# Antibody Fv design against a helix-turn-helix transcriptional regulator

The target was a helix-turn-helix transcriptional regulator from a Candidatus Fermentithermobacillaceae bacterium.

Target sequence: MNRFSPSRLRTALQKSGMNQAELAGKMGVSRAALSRILRGLRSPNSRFIAALKRGFPNLPMEYFFEIRPPKEERPGRK

Starting Fv, with binder residues marked below as HC (heavy chain) or LC (light chain) and numbered sequentially along each: VH: EVQLVESGGGLVQPGGSLRLSCAASEFTISSYEMSWVRQAPGKGLEWVSVIFKNGFPLYADSVKGRFTISRDSSKNTLYLQMNSLRAEDTAVYYCARDTLSNVFDYWGQGTLVTVSS VL: DIQMTQPPSPLFASVGDRVTITCRASQSIYTSLAWYQQKPGKAPKLLIYKANNLHSGVPSRFSGSGSETEFTLTISSLQPDDFATYYCQQQNFFYWTFGQGTKVEIK

Predicted structure:
Amino acid sequence: MNRFSPSRLRTALQKSGMNQAELAGKMGVSRAALSRILRGLRSPNSRFIAALKRGFPNLPMEYFFEIRPPKEERPGRK
Amino acid sequence: EVQLVESGGGLVQPGGSLRLSCAASEFTISSYEMSWVRQAPGKGLEWVSVIFKNGFPLYADSVKGRFTISRDSSKNTLYLQMNSLRAEDTAVYYCARDTLSNVFDYWGQGTLVTVSS
Amino acid sequence: DIQMTQPPSPLFASVGDRVTITCRASQSIYTSLAWYQQKPGKAPKLLIYKANNLHSGVPSRFSGSGSETEFTLTISSLQPDDFATYYCQQQNFFYWTFGQGTKVEIK
Repeated sequence: MNRFSPSRLRTALQKSGMNQAELAGKMGVSRAALSRILRGLRSPNSRFIAALKRGFPNLPMEYFFEIRPPKEERPGRK
Repeated sequence: EVQLVESGGGLVQPGGSLRLSCAASEFTISSYEMSWVRQAPGKGLEWVSVIFKNGFPLYADSVKGRFTISRDSSKNTLYLQMNSLRAEDTAVYYCARDTLSNVFDYWGQGTLVTVSS
Repeated sequence: DIQMTQPPSPLFASVGDRVTITCRASQSIYTSLAWYQQKPGKAPKLLIYKANNLHSGVPSRFSGSGSETEFTLTISSLQPDDFATYYCQQQNFFYWTFGQGTKVEIK
């Protein structure tokens, strides 16, 4: 569990029904920073990661991070 | 047509275990978020658990630590392992396909779990 | 947690009536609300998603409206097939919650 996933953040945003401006406001981050992180153009810093709890208080922080799988990992391993 | 078929329900004593299965057809189960939703007799709907496309599970507080959601892509089947069962877990258990919009567009027929001495 | 409240059940109506069922969220869910119909012994069926979008195959007499915290499901002219229980469900956060249901019964 080591890499922040923009894809998981995009999924959470879409499922929340918020637009980017609303999420940025709820998190207390700039809309520009949120947009770049959502697009994968910028890595989040520790303040941004901490702000995710304000944006999504019901999600455990682990949701936003992918375990980097071995190349041999297959669907259905769980 | 998309179909979801639950099985594995039955009568079990408090503290016992059951594993529910949900066989999916006409879609690939790992391409969707999949949920378990339960309904106690004569009561409303209660969400139980979801497994996201990426394999991450979430649980309702009432079942956290006791239930485990999983899937087997080779069998196109969703599972719910239920341990330490309590009388309040008595319900019809539905599996449901979740769209990205958090709506359940297809439901199985349900399987009844009765937890009783 | 976001609680979903539906008015007391049952709601009595006659064939041909305009029926309105309300649902309230304890905090804003924007337009992220779904409606389901359930008949005894059957699984729920999706009617409406994102407050006002009719799901495929649902008769046009069903409609949804509302945003933020107040939502309605309307059946413009009640048919015999519409006597059922109706649940609202919030789509906004990952701990899915349903209203307690509103049963529509014959008057």

All structures were modeled, and every effect on binding is a prediction drawn from them rather than a measurement.

## Loops facing target K15 and P60

Trial 1 combined HC T99S with LC Y30M/N92F. The backbone of HC T99, in CDR-H3, had hydrogen-bonded to target K15, while LC Y30 grazed target M18 and E22, and LC N92 grazed target S16 and G17. The variant was predicted to be affinity-lowering. It could not be placed reliably on the target, and no single edit could be blamed.

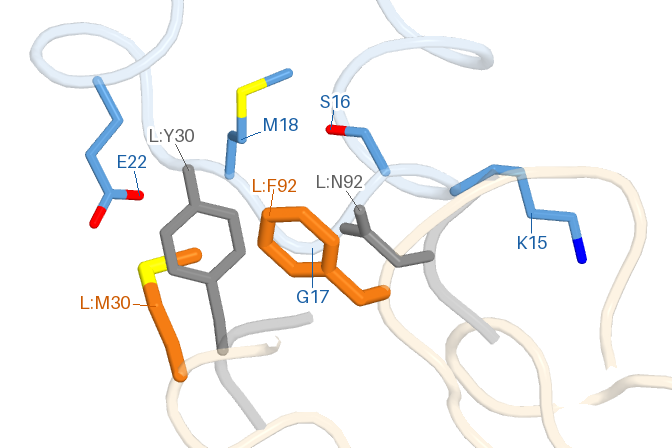
LC Y30M/N92F near target S16, G17, M18 and E22, with old side chains gray, new ones orange and target residues blue. Only one of the repeated predictions is pictured each time, with dashes for its possible hydrogen bonds; some don't hold up in repeat predictions, and the text doesn't count them.

Trial 2 combined HC E33M/F56G with LC Y95F. HC E33 had formed a salt bridge with target K15, HC F56 had rested against target P60, E62 and Y63, and LC Y95 had hydrogen-bonded to the backbone of target N58. Predicted binding was impaired, and the binding mode became uncertain. Removing a charge, a ring and a hydroxyl together may have stripped away too much.

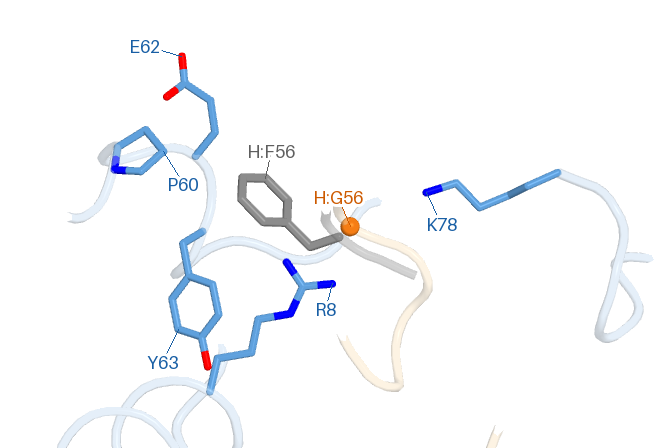
HC F56G near target P60, E62 and Y63, with the variant overlaid on the earlier pose.

Trial 3 made HC F56V alone, replacing the CDR-H2 ring that lay against target P60, E62 and Y63. The substitution enhanced predicted affinity and became the baseline. Valine kept the contacts with P60 and E62 as the pose shifted. HC F52 reached target L59, LC S32 and LC F93 gained hydrogen bonds to target S16 and N58, and HC N102 lost its bond to the K15 backbone. The smaller hydrophobic group probably let the Fv settle more favorably.

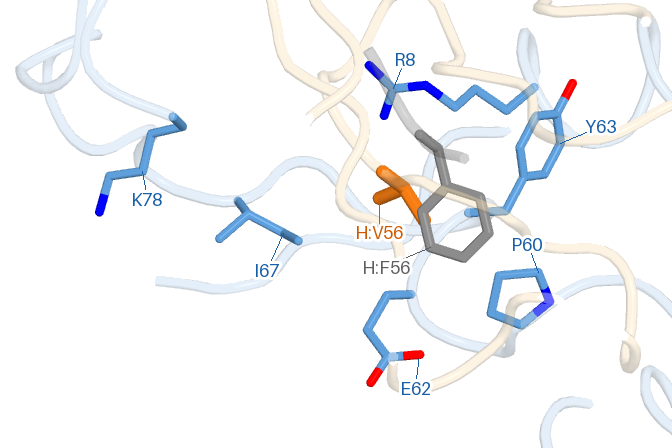
HC F56V beside target P60, E62 and Y63.

Trial 4 tested HC L100I in CDR-H3, where leucine only brushed target Q14 and K15. In terms of predicted binding, it was neither a gain nor a loss, and the baseline stood. Isoleucine leaned on Q14 and HC N102 regained its bond to the K15 backbone, but LC N92 lost contact with target S16. These small changes may have canceled out.

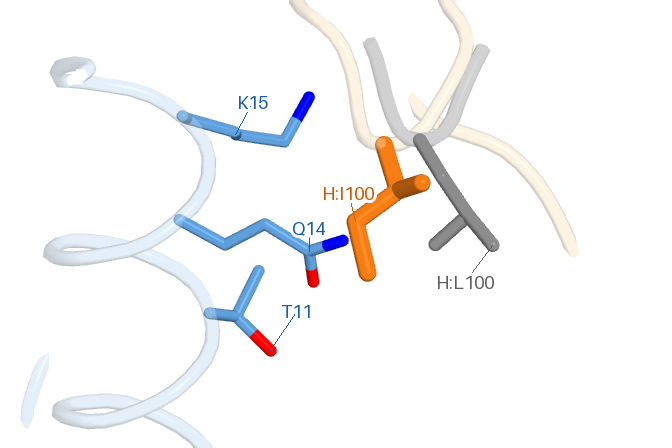
HC L100I beside target Q14 and K15.

Trial 5 introduced HC F52Y at the CDR-H2 ring touching target L59 and Y63. Its computed effect was strongly unfavorable, leaving no dependable model of the complex. The added hydroxyl may have found neither room nor a polar partner in this hydrophobic patch.

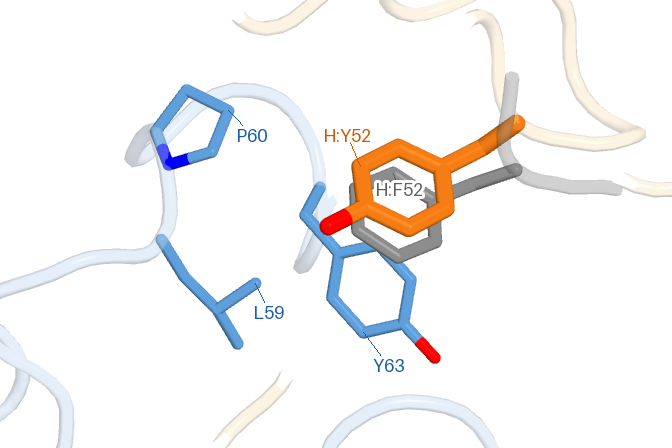
HC F52Y near target L59, P60 and Y63.

## The light chain along target S16 and N58

Trial 6 made LC S32R/N92T/F93N. LC S32, in CDR-L1, had hydrogen-bonded to the backbone of target S16. In CDR-L3, LC N92 had touched S16, while LC F93 lay against target P57 and bonded to N58 through its backbone. All told, the variant was predicted to bind more strongly, and it became the baseline. LC R32 formed a salt bridge with target E22 and a hydrogen bond to the G17 backbone. LC N93 bonded to the backbones of target S16 and G55, whereas LC T92 made little contact. Polar groups plausibly suited these exposed loop backbones, although the edits shared the credit.

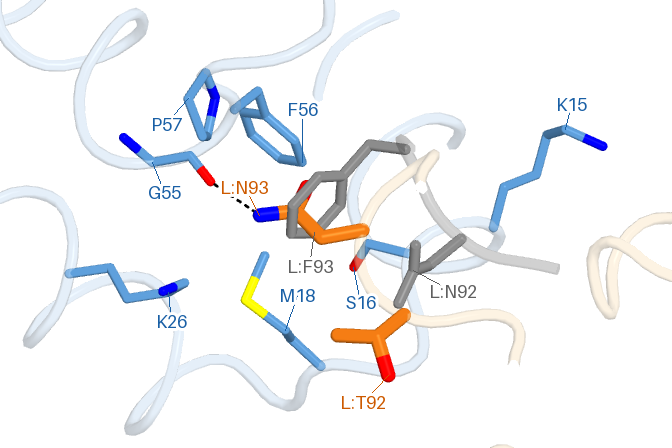
LC N92T/F93N near target S16, G55, F56 and P57.

Trial 7 tested LC N93W, replacing the asparagine that linked target S16 and G55 and touched target F56. The variant was computed to be affinity-lowering and was dropped. Tryptophan lay against target K15 and Y63 instead, and the position lost its hydrogen bonds. A bulky ring was probably a poor substitute for a small amide here.

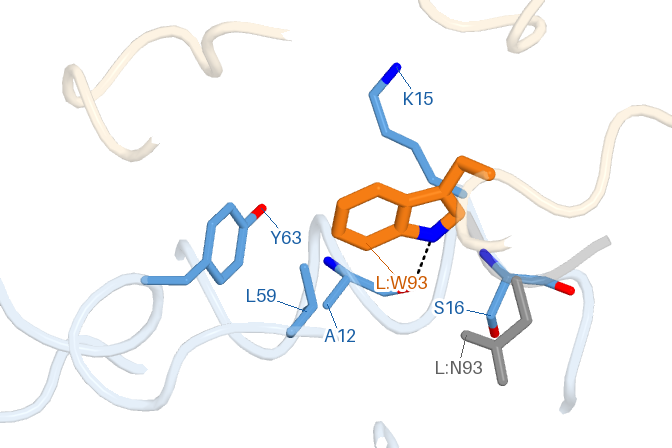
LC N93W near target K15, S16 and Y63, with the old binder overlaid on the new pose.

Trial 8 combined HC L58Y/N102Q with LC Y30K. HC L58 had skimmed target N58, L59 and P60, HC N102 had hydrogen-bonded to both the side chain and backbone of target K15, and LC Y30 had grazed target E22. Modeled binding was impaired. HC Y58 gained a bond to the N58 backbone and LC K30 a salt bridge with E22, but HC Q102 touched K15 without bonding to it. That loss may have outweighed the gains.

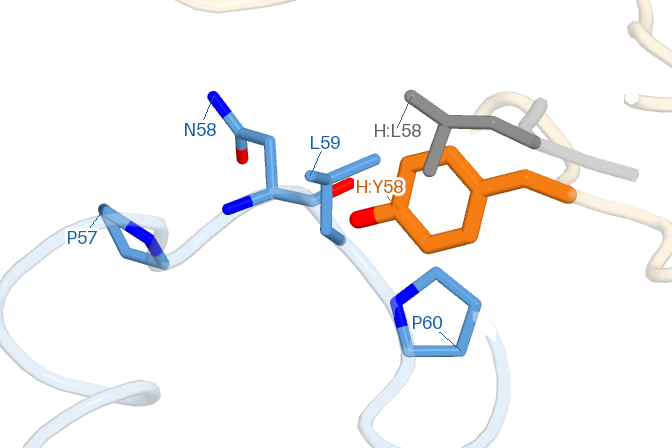
HC L58Y beside target N58, L59 and P60.

Trial 9 made LC Y95W, enlarging the CDR-L3 ring that rested on target N58. The substitution sharply reduced predicted affinity, and no trustworthy pose emerged. The indole may have been too large for the space beside N58.

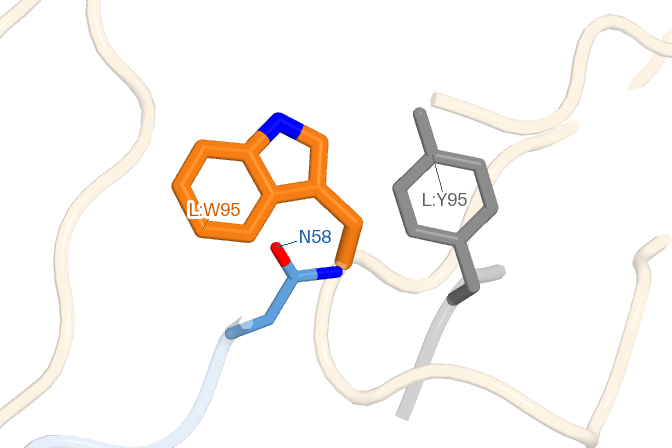
LC Y95W near target N58.

## Positions around target K15 and N58

Trial 10 tested HC E33D in CDR-H1, where the glutamate now touched target K15 without a salt bridge. In terms of predicted binding, it improved on the baseline and was carried forward. Aspartate restored the salt bridge, presumably because its shorter side chain placed the carboxylate better for the lysine.

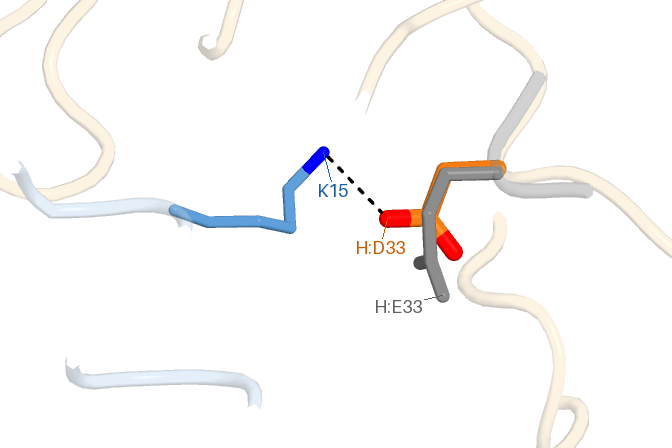
HC E33D beside target K15.

Trial 11 combined HC T99N with LC Y30F/F94L. HC T99 had bonded to target K15 through its backbone, LC Y30 had lain against target E22, and LC F94 had nestled among target A12, K15, F56 and L59. The predicted effect was strongly unfavorable, with no reliable placement of the Fv. Leucine may have underfilled the site of LC F94, but the other edits could also have contributed.

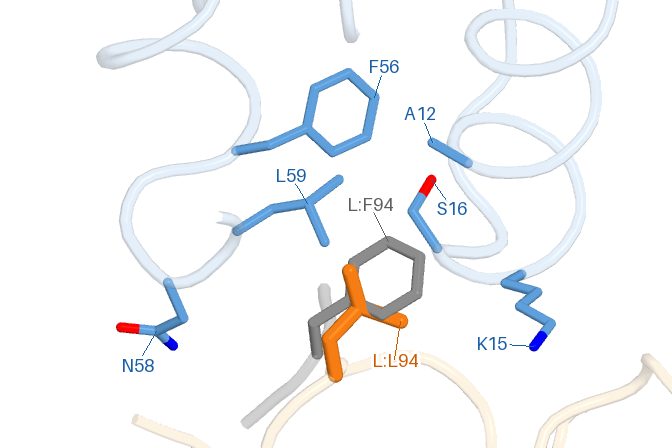
LC F94L among target A12, K15, F56 and L59.

Trial 12 made LC Y95F alone, removing the hydroxyl from the ring against target N58. All told, the variant was expected to bind more weakly, and the baseline stood. Phenylalanine still touched N58, and LC R32 gained a bond to the backbone of target S16, so the contacts did not explain the decline.

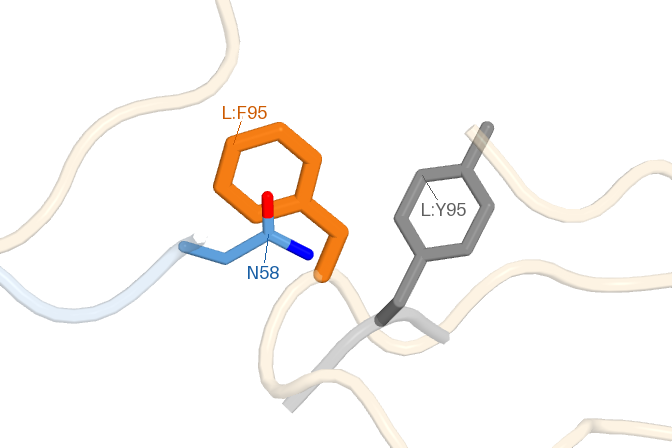
LC Y95F beside target N58.

Trial 13 combined HC T99Y with LC R32K/F94T. The old residues had supplied, respectively, a backbone bond to target K15, contact with target G17, and a ring among target A12, K15, F56 and L59. The variant was predicted to be strongly affinity-lowering, and its pose was unresolved. Loss of the LC F94 ring was again a plausible cause, although HC T99 had again changed with it.

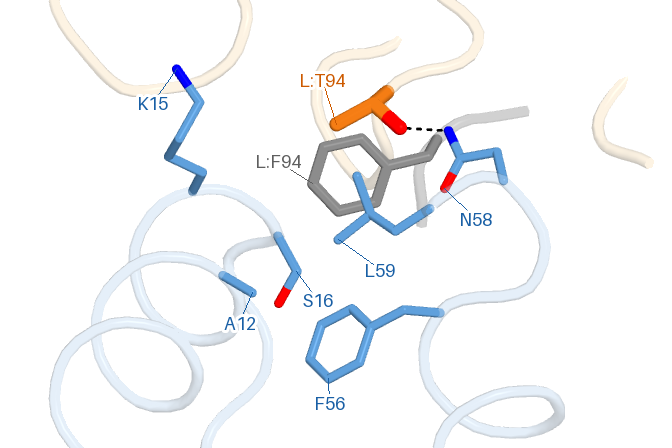
LC F94T among target A12, K15, F56 and L59.

## CDR-H2 and its neighbors at target R8 and Y63

Trial 14 made HC N54E/L100I/N102S. HC N54 had touched target R8 and bonded to the Y63 backbone, HC L100 had contacted target Q14, and HC N102 had hydrogen-bonded to target K15. Predicted binding was improved, and the variant became the baseline. HC E54 lay against R8 and Y63 and formed a salt bridge with K15, while HC I100 stayed on Q14. HC S102 and LC Q91 bonded to the K15 backbone, and HC T99 lost its bond to that residue. The reorganization around K15 may have accounted for the gain.

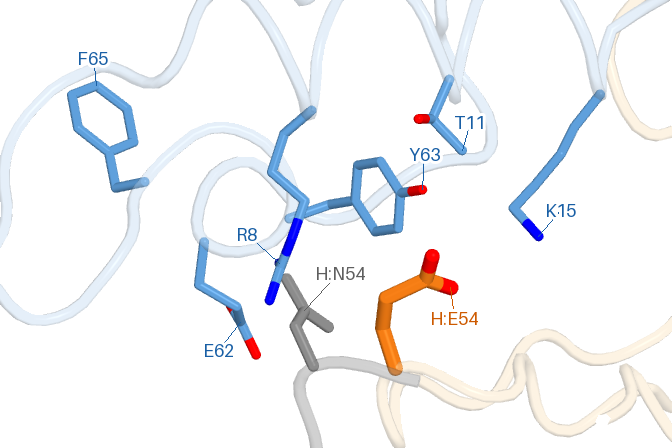
HC N54E near target R8, K15 and Y63.

Trial 15 was the reversion HC E54N, removing the glutamate that touched target R8 and Y63 and paired with K15. The substitution was roughly neutral for predicted affinity and was not kept. Asparagine bonded to the Y63 backbone again, HC D98 and HC T99 engaged K15, and LC R32 lost its salt bridge with target E22. The glutamate therefore seemed dispensable. Since HC L100I had also been neutral, HC N102S was the likeliest source of the previous gain, though it was never tested alone.

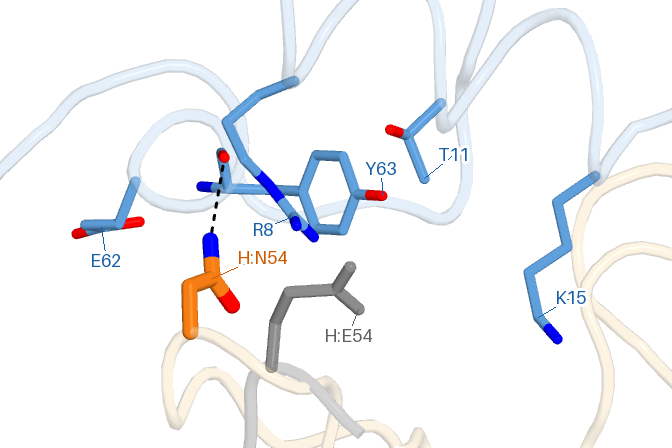
HC E54N near target R8, K15 and Y63.

Trial 16 combined HC E54N with LC T31K/Y95L. HC E54 had engaged target R8, K15 and Y63, LC T31 had made no lasting contact, and LC Y95 had rested on target N58. In terms of modeled binding, the variant was about level with the baseline, which was retained. HC N54 bonded to the Y63 backbone, LC K31 stayed clear of the target, and LC L95 only brushed N58. An aromatic ring at LC 95 was apparently not essential in this background.

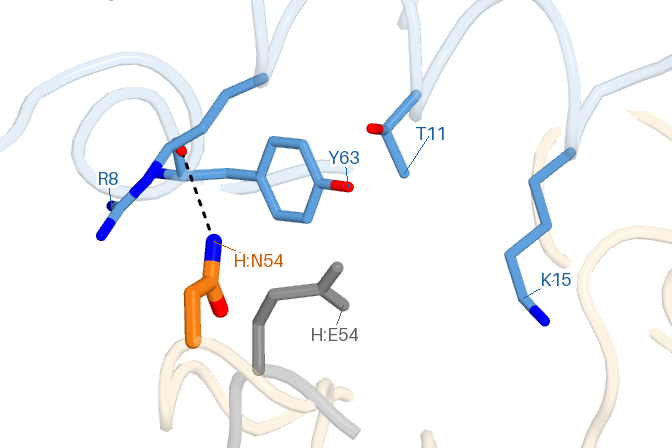
HC E54N, from the combination with LC T31K/Y95L, near target R8, K15 and Y63.

Trial 17 combined HC F52M/E54N with LC W96Y. HC F52 had touched target K15, L59 and Y63, HC E54 had paired with K15, and LC W96 had made no persistent contact. The computed effect was unfavorable. HC M52 kept L59 and Y63 but lost K15, which LC Y96 only grazed, and HC N54 bonded to the Y63 backbone. Because HC E54N alone had been neutral, the flexible methionine or LC W96Y was the more likely cause.

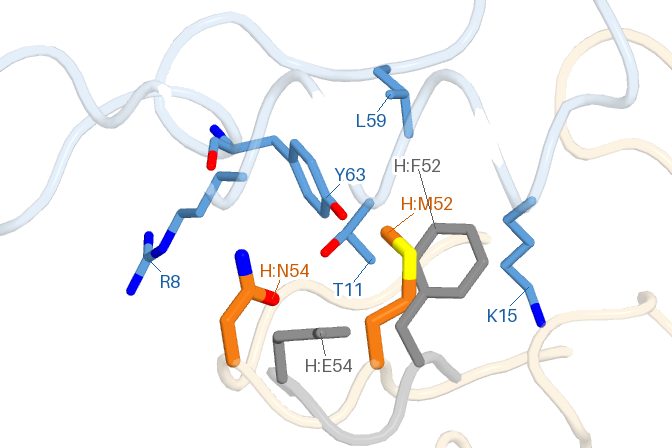
HC F52M/E54N near target R8, K15, L59 and Y63.

Trial 18 combined HC V56S with LC Y30W/F94R. HC V56 had touched target P60 and Y63, and LC Y30 had touched target E22. LC F94 had sat among target A12, K15, S16, F56 and L59, with a backbone bond to N58. All told, the variant was predicted to bind far more weakly, and no convincing pose was found. Placing arginine in a largely hydrophobic site beside a lysine was probably costly, though this edit was not isolated.

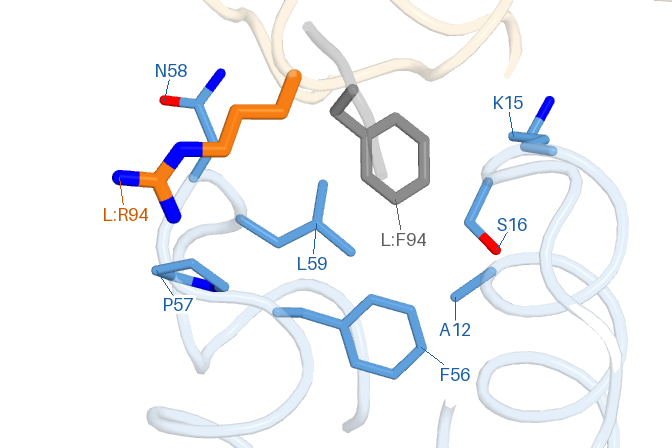
LC F94R near target A12, K15, F56 and L59, with the variant overlaid on the earlier pose.

## The interface as a whole

The best design came from trial 14 and carried HC E33D/N54E/F56V/L100I/N102S and LC S32R/N92T/F93N. Its interface was modeled with confidence, and its predicted binding was far better than that of the starting Fv.

Final sequence: VH: EVQLVESGGGLVQPGGSLRLSCAASEFTISSYDMSWVRQAPGKGLEWVSVIFKEGVPLYADSVKGRFTISRDSSKNTLYLQMNSLRAEDTAVYYCARDTISSVFDYWGQGTLVTVSS VL: DIQMTQPPSPLFASVGDRVTITCRASQSIYTRLAWYQQKPGKAPKLLIYKANNLHSGVPSRFSGSGSETEFTLTISSLQPDDFATYYCQQQTNFYWTFGQGTKVEIK

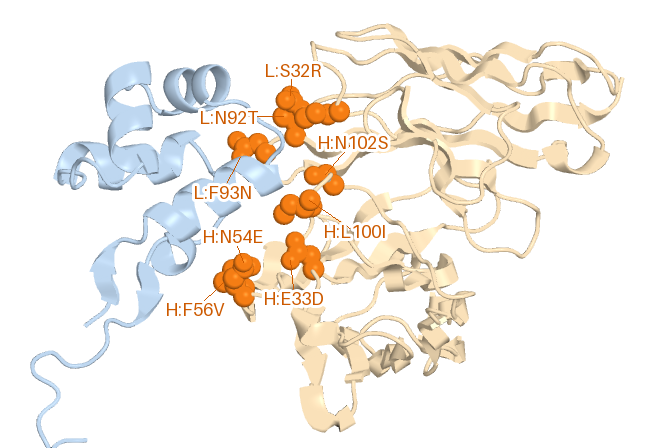
The whole final complex, with the target pale blue, the binder pale orange and side chains that differ from the start as orange spheres.

The predictions favored a binder organized around target K15, with a short acid at HC 33 for its charge and a small hydrogen-bonding side chain at HC 102 for its backbone. Against target L59, P60 and Y63, they favored phenylalanine at HC 52 and compact valine at HC 56. Phenylalanine at LC 94 covered the site between target A12, F56 and L59, and every variant replacing it fared far worse, although always with other edits. Along the target loops, the preferred combination had arginine at LC 32 for G17 and E22, and asparagine at LC 93 for the S16 and G55 backbones.

HC 54 tolerated asparagine or glutamate, and HC 100 leucine or isoleucine. At LC 95, tyrosine was preferred to phenylalanine and especially tryptophan, while leucine was tolerated in one combination. The predictions also argued against a hydroxyl on the HC 52 ring, tryptophan at LC 93 and, less certainly, trading the hydrogen bonds to target K15 for new contacts elsewhere.